Biochemist: The target is an ACR family protein from Candidatus Tenderia electrophaga, possibly just one domain of it: MCFSACLFLLTDAFAADALISLKDRIFEVDLAVSAAERKRGLMQRSSLAPDQGMLFVYPEPQIVSFWMKQTLIPLDILYFDAEGRLIHMFEHVQPCRITPCKTYTNKQPAQYVLELPAGSAESLSLTLGNSFEIMKP

The starting design is an 89-residue minibinder: QDEENVEVSSADEAIDFFDELQRRYQDAWENSDSRSFELDTSLSTEEVISRFEAAAREFFEARRNGDRERQEELADSLAELAMTLEALQ

Folding the sequences together gives this model.
């Protein structure tokens, strides 16, 4: 993957599109900003380092449903409002191996969704209302 | 056509109808290759069901015609509409 970065405009550079701060931790996140990127998400990823994740950025607050189809690693799914405040979360979400896949849907419109390795919310002692900030250089 | 059209007149009937749609069409929408779906919850339950029925009819027509691209598009639409119906409950 790293060796073919030139073919895909340095895939690692897109894989570390931004840094975010959540509580006192910093995460290296890929950004999913286009509709196609958001639909794909973390599908087919075999691993995610403890300080890596994906930040989904929506053009406006909306209701989003996720499932864990073709997602190989367990995740925490964190929903944030337009001000970057945590409004909903699902912890220890397991890969879907047998259909029908369970869905994970926010109740209040979210402008951001952050996917982190499962257990991250617990290790951060996250509670609703906690905020993230984008630290992009 | 393989499926009958069903008219639904209330939200309670829509919940029962959704269970039947899931039994009949689960195979179709479970074939979606998308990870997430952006839902339009401004639609009424009746509008969601109407769109679902239309997409389901088109999906099975596309399957009969071997049109895999159209099948994938409709699987995404069916999944999105099913999740929208669930969210409206």
């Amino acid at each position: 993957m790293c060796f073919s970065a030139c073919l895909f405009l340095l895939t690692d550079a897109f894989a570390a599109d931004a840094l975010i701060s959540l509580k006192d931790r910093i995460f290296e996140v890929d950004l999913a900003v286009s509709a196609a990127e958001r639909k794909r998400g973390l599908m087919q990823r075999s691993s995610l380092a403890p300080d890596q994740g994906m930040l989904f950025v929506y053009p406006e607050p909306q209701i989003v449903s996720f499932w864990m189809k073709q997602t190989l690693i367990p995740l925490d799914i964190l929903y944030f409002d337009a001000e970057g405040r945590l409004i909903h979360m699902f912890e220890h979400v397991q890969p879907c191996r047998i259909t029908p896949c369970k869905t994970y849907t926010n109740k209040q419109p979210a402008q951001y969704v952050l996917e982190l390795p499962a257990g991250s919310a617990e290790s951060l002692s996250l509670t609703l209302g906690n905020s993230f900030e984008i630290m992009k250089p | 056509q393989d499926e009958e059209n069903v008219e639904v007149s209330s939200a309670d009937e829509a919940i029962d109808f959704f269970d039947e749609l899931q039994r009949r069409y689960q195979d179709a929408w479970e074939n979606s290759d998308s990870r997430s779906f952006e839902l339009d919850t401004s639609l009424s339950t009746e509008e969601v069901i109407s769109r679902f029925e239309a997409a389901a009819r088109e999906f099975f027509e596309a399957r009969r015609n071997g049109d895999r691209e159209r099948q994938e598009e409709l699987a995404d639409s069916l999944a999105e509409l099913a999740m929208t119906l669930e969210a409206l409950q």

How does it sit?

Structural biologist: Binder residues 34 to 39, a short strand and its flanking loops, make backbone hydrogen bonds with the target's I63, S65, W67 and K39. Binder helix 2 reaches the target's K69, T99 and P100, while helix 4 meets its K39, W67 and T103. All structures and binding outcomes here are computed, not measured.

Biochemist: The first trial is S34D. What happens?

Structural biologist: A large predicted loss. Like serine, the loop aspartate packs on the target's K39 and hydrogen-bonds to W67 through the backbone. It adds a salt bridge to K39, but binder D76 loses its own, so the two acids may compete for that lysine.

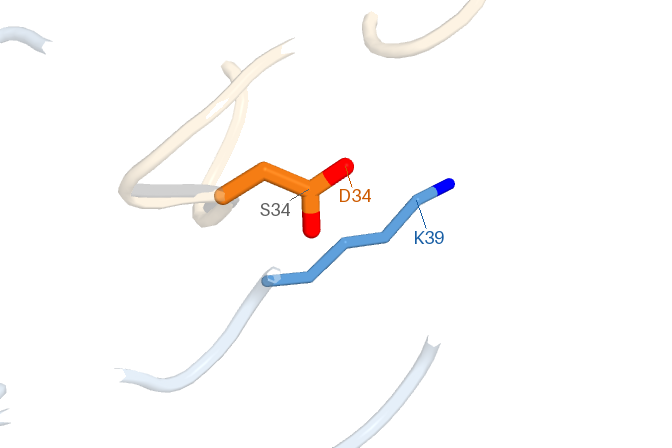
S34D near the target's K39, with the old side chain gray, the new one orange and target residues blue. Dashes in these pictures mark polar contacts in a single prediction; the text follows the consensus of the predictions, so the two can differ.

Biochemist: And S32L, in the same loop?

Structural biologist: The modelled interaction gets stronger. Serine made a backbone hydrogen bond to the target's K69; leucine makes one to Q70 and packs on W67, probably helping to bury that ring. Binder F18 also gains contact with W67, and D19 and Q22 reach the target's P100 and T99, though E30 leaves T99. This becomes the template.

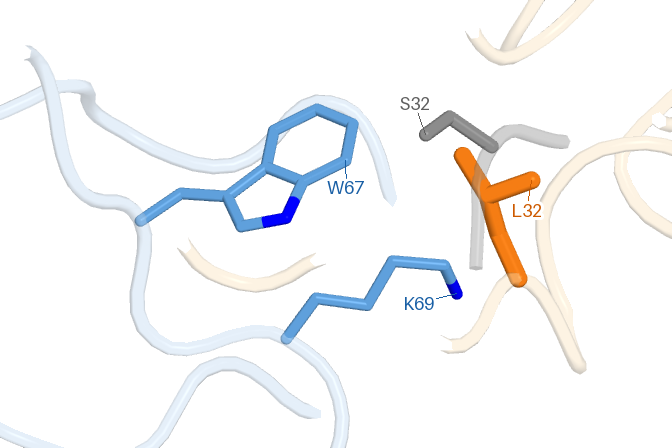
S32L beside the target's W67 and K69.

Biochemist: What about F37L, on the strand?

Structural biologist: It is far inferior by the score. Phenylalanine paired its backbone with the target's S65 and packed on W67. The leucine variant cannot be placed reliably, suggesting that the broad aromatic face matters.

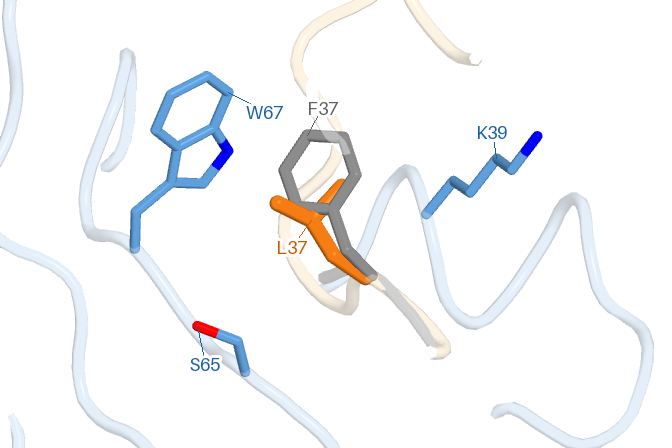
F37L with the target's K39, S65 and W67.

Biochemist: Suppose D33P and S34G go in together.

Structural biologist: That brings a predicted loss. Proline keeps aspartate's packing on the target's M43, but glycine trades serine's K39 and W67 contacts for backbone pairing with K69, and binder F18 leaves W67. The loop may be reshaped, though neither substitution can be blamed alone.

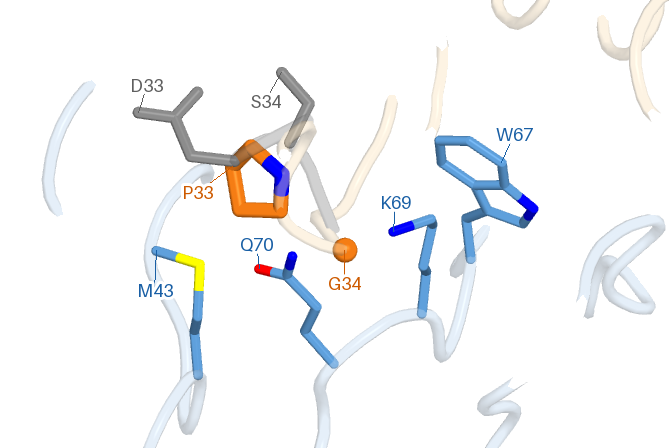
D33P and S34G near the target's M43, W67, K69 and Q70, with the old binder superposed on the new pose.

Biochemist: How does L39A fare?

Structural biologist: The modelled interaction gets much weaker. Just past the strand, alanine keeps leucine's backbone pairing and packing with the target's I63 but no longer reaches S65. Binder S36 also loses its pairing with the target's K39. Leucine's bulk probably helps seat the strand.

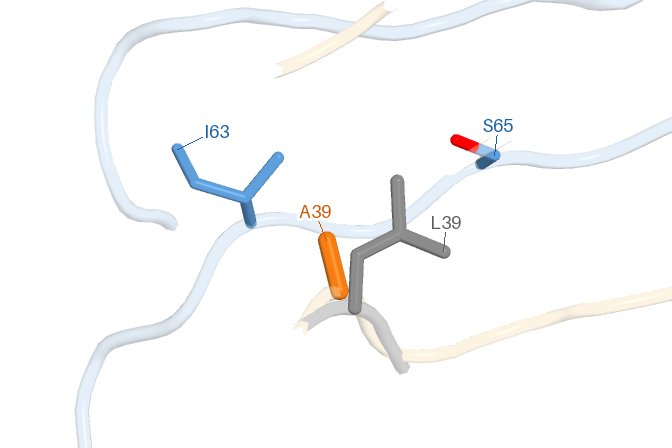
L39A beside the target's I63 and S65.

Biochemist: And reversing a charge with R35E?

Structural biologist: The predicted loss is large. This loop arginine paired its backbone with the target's K39 and W67, packed on M43 and W67, hydrogen-bonded to T71 and the W67 backbone, and formed a salt bridge with E115. Glutamate yields no trustworthy pose, plausibly because it is shorter and E115 would repel it.

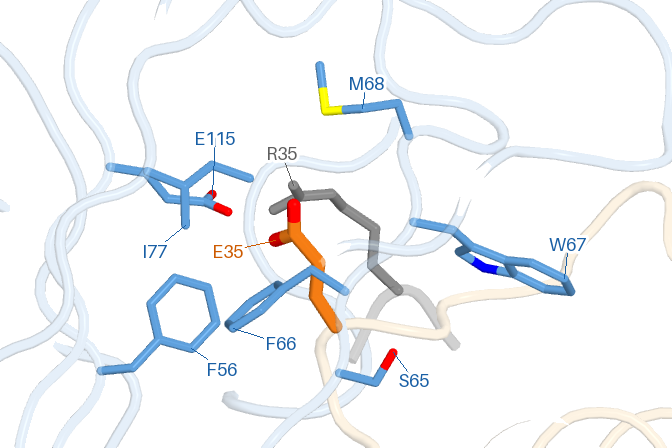
R35E near the target's F66, W67 and E115, with the variant superposed on the earlier pose.

Biochemist: What do W29D and S36E do as a pair?

Structural biologist: They are much inferior by the score, despite new contacts. In helix 2, aspartate swaps tryptophan's backbone hydrogen bond to the target's K69 for a salt bridge. On the strand, glutamate packs on the target's R38, Y58, V64 and F66 and hydrogen-bonds to Y58, but loses serine's bonds to the R38 and K39 backbones. Binder D76 loses its salt bridge too. Burying a charge could be costly, but the two effects aren't separated.

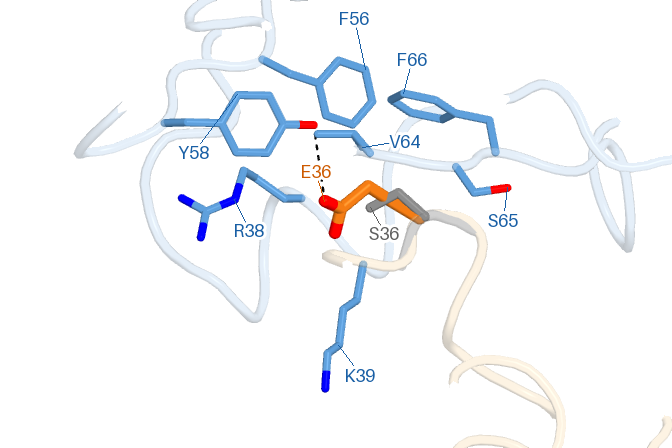
S36E among the target's R38, K39, Y58, V64 and F66.

Biochemist: What comes of A79V, in helix 4?

Structural biologist: A much weaker modelled interaction. Alanine packed on the target's W67, and with valine the binder's placement becomes uncertain. There may be no room for a branched side chain.

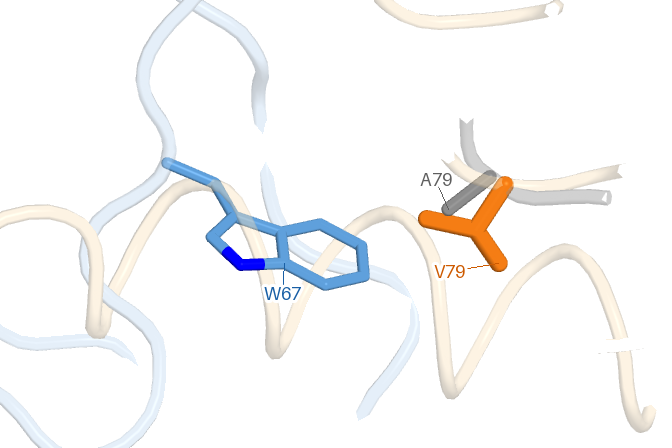
A79V against the target's W67, with the variant superposed on the earlier pose.

Biochemist: And D33L with E86K?

Structural biologist: Together they give a large predicted loss. Leucine only grazes the target's M43, where aspartate packed. In helix 4, lysine loses glutamate's hydrogen bond to the target's T103, and binder R23 leaves P100. Either substitution could be responsible.

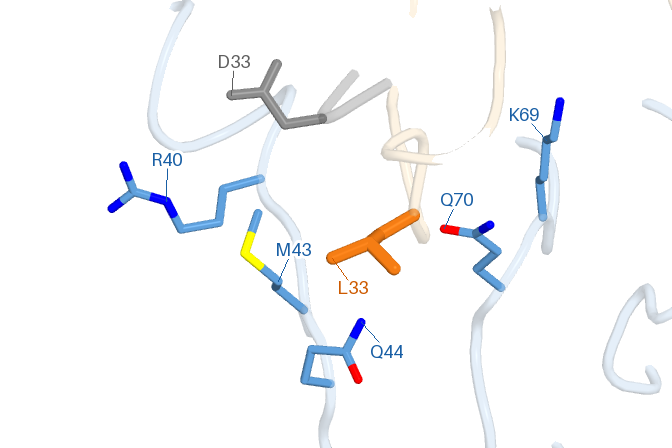
D33L near the target's R40, M43 and K69, with the old binder superposed on the new pose.

Biochemist: How about S34H?

Structural biologist: The modelled interaction weakens sharply. Histidine merely brushes the target's K39, M43, W67 and K69, without serine's backbone hydrogen bond. Binder F18 leaves W67, and S36 loses its pairing with K39. Since aspartate also lost, this spot seems to suit a small, neutral side chain.

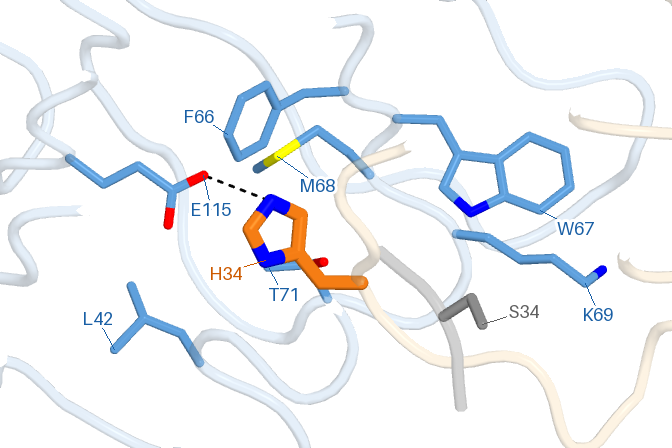
S34H near the target's W67, M68 and K69, with the old binder superposed on the new pose.

Biochemist: What does S36M do?

Structural biologist: It gives a predicted gain. Methionine gives up serine's hydrogen bond to the backbone of the target's R38, keeps the K39 pairing and F66 contact, and adds packing on R38 and F56. A flexible, nonpolar chain probably fills this aromatic patch better, although binder Q22 and E38 lose minor-looking contacts with the target's T99 and Q62. The template now carries L32 and M36.

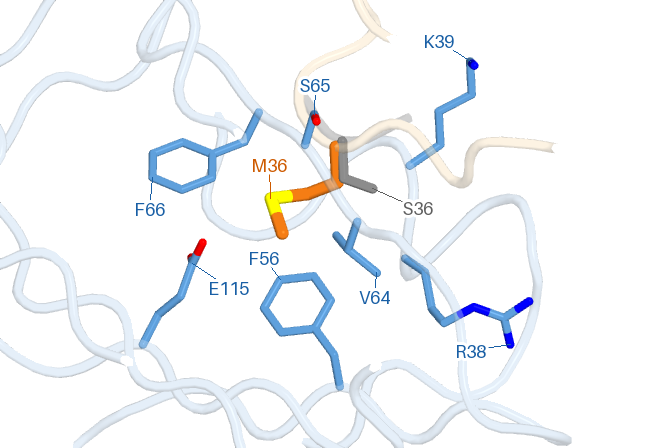
S36M among the target's R38, K39, F56 and F66.

Biochemist: Next, D33P with A87V?

Structural biologist: That pair is far inferior by the score. Proline packs on the target's M43 and makes a backbone hydrogen bond to W67, while valine in helix 4 packs on I63 and T105; both old residues made only glancing contact. However, binder F18 leaves W67 and L32 loses its bond to Q70. The contacts don't clearly explain so large a drop.

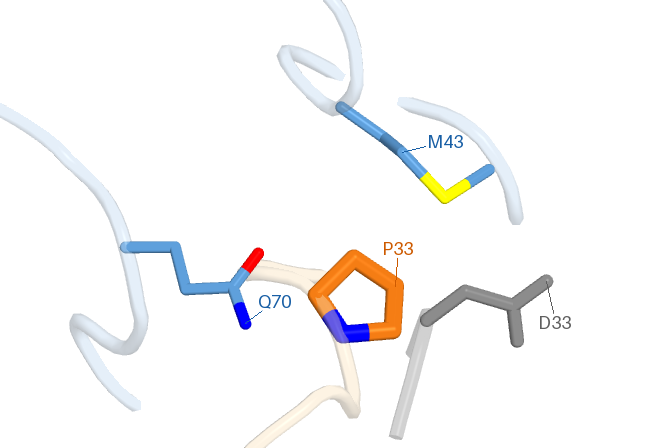
D33P near the target's M43 and Q70.

Biochemist: And M36Q?

Structural biologist: A large predicted loss. Glutamine hydrogen-bonds to the target's Y58 and packs on V64 and F66, but loses methionine's R38 and F56 packing and its K39 pairing. The two are similar in length, so polarity is the likelier problem.

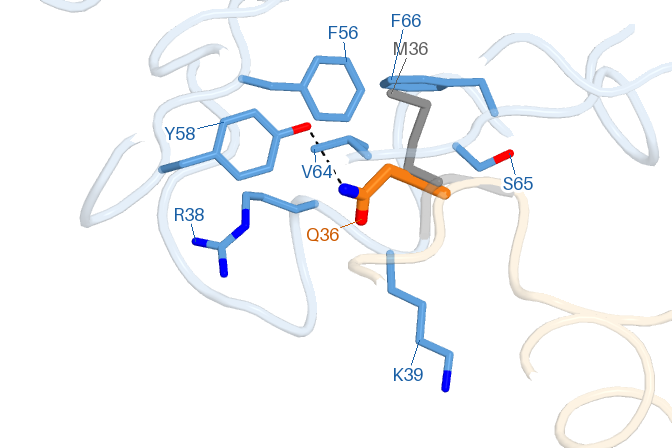
M36Q among the target's R38, F56, Y58, V64 and F66.

Biochemist: What about D19Y together with W29F?

Structural biologist: This design is superior by the score. In helix 1, aspartate hardly reached the target's P100; tyrosine packs on P100 and K102 and hydrogen-bonds to T103. Phenylalanine retains tryptophan's backbone bond to K69. Binder Q22 gains hydrogen bonds to the target's T99 and C101, and Q26 to T99. Tyrosine's ring and hydroxyl seem well matched to this loop, but neither substitution is tested alone. Both join the template.

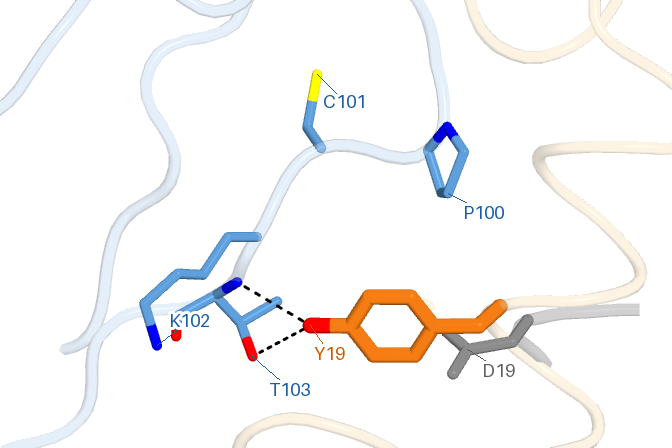
D19Y against the target's P100, C101, K102 and T103.

Biochemist: How does E38R turn out?

Structural biologist: The modelled interaction gets weaker. The strand glutamate formed a salt bridge with the target's R38 and packed on Y58. Arginine puts a like charge beside R38, which probably outweighs its new packing and hydrogen bond with the target's Q62.

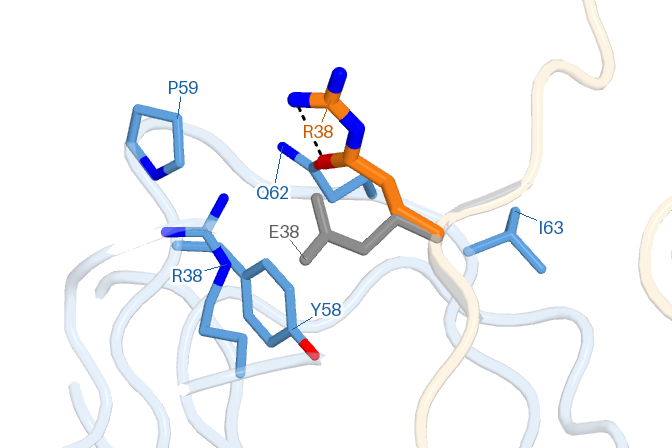
E38R near the target's R38, Y58 and Q62.

Biochemist: And M36S, restoring the original residue?

Structural biologist: That is a predicted loss. Serine regains its hydrogen bond to the backbone of the target's R38 but gives up packing on R38 and F56. Nonpolar filling again appears to be worth more.

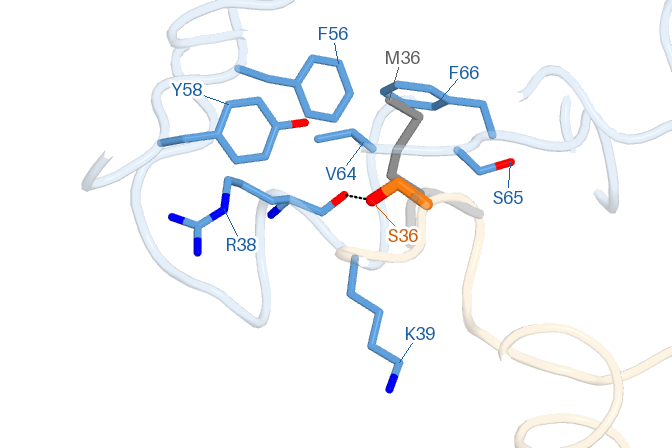
M36S among the target's R38, K39, F56 and F66.

Biochemist: What about T41V?

Structural biologist: The score is essentially unchanged. Both loop residues pack on the target's I63, so threonine's hydroxyl seems dispensable. The template stays as it is.

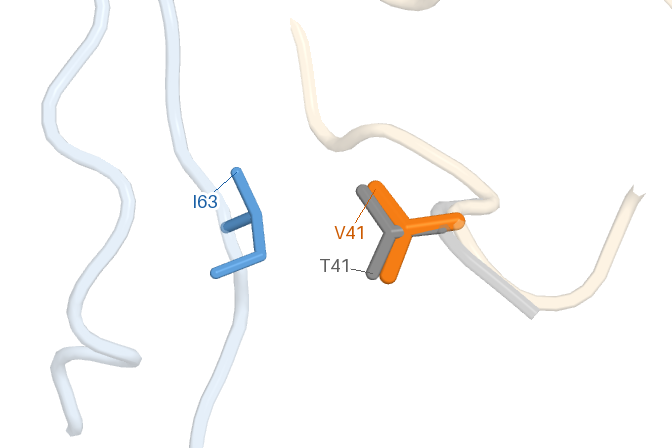
T41V beside the target's I63.

Biochemist: Which design is best overall, then?

Structural biologist: The one carrying D19Y, W29F, S32L and S36M, a large predicted gain over the start, with a confidently modelled interface: QDEENVEVSSADEAIDFFYELQRRYQDAFENLDSRMFELDTSLSTEEVISRFEAAAREFFEARRNGDRERQEELADSLAELAMTLEALQ

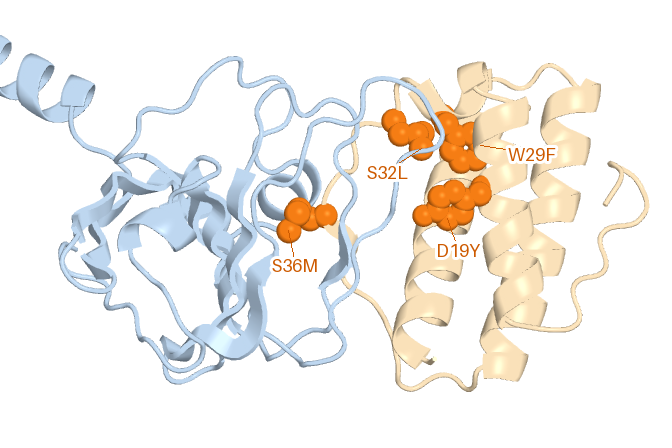
The final complex, with the target pale blue, the binder pale orange and the side chains changed from the start as orange spheres.

Biochemist: What does this target want from a binder?

Structural biologist: The predictions favor a short strand whose backbone, with its flanking loops, pairs with the target's I63, S65, W67 and K39. Around the target's W67, they favor an aromatic ring at binder position 37, leucine at 32 and a small alanine at 79. Position 36 suits methionine against the target's F56 and F66, and 39 suits leucine against I63 and S65. The favored charges are complementary: binder R35 to the target's E115, binder E38 to its R38, and binder D76 to its K39. Tyrosine at 19, introduced with phenylalanine at 29, appears to suit the target's P100 loop, while 41 accepts threonine or valine.

The predictions argue against reversing the charge at 35 or 38, polar residues at 36, shrinking 37 or 39, enlarging 79, and replacing serine 34 with something charged or bulky. Added contacts are no guarantee of a predicted gain, especially when existing backbone bonds or packing on the target's W67 are lost in exchange.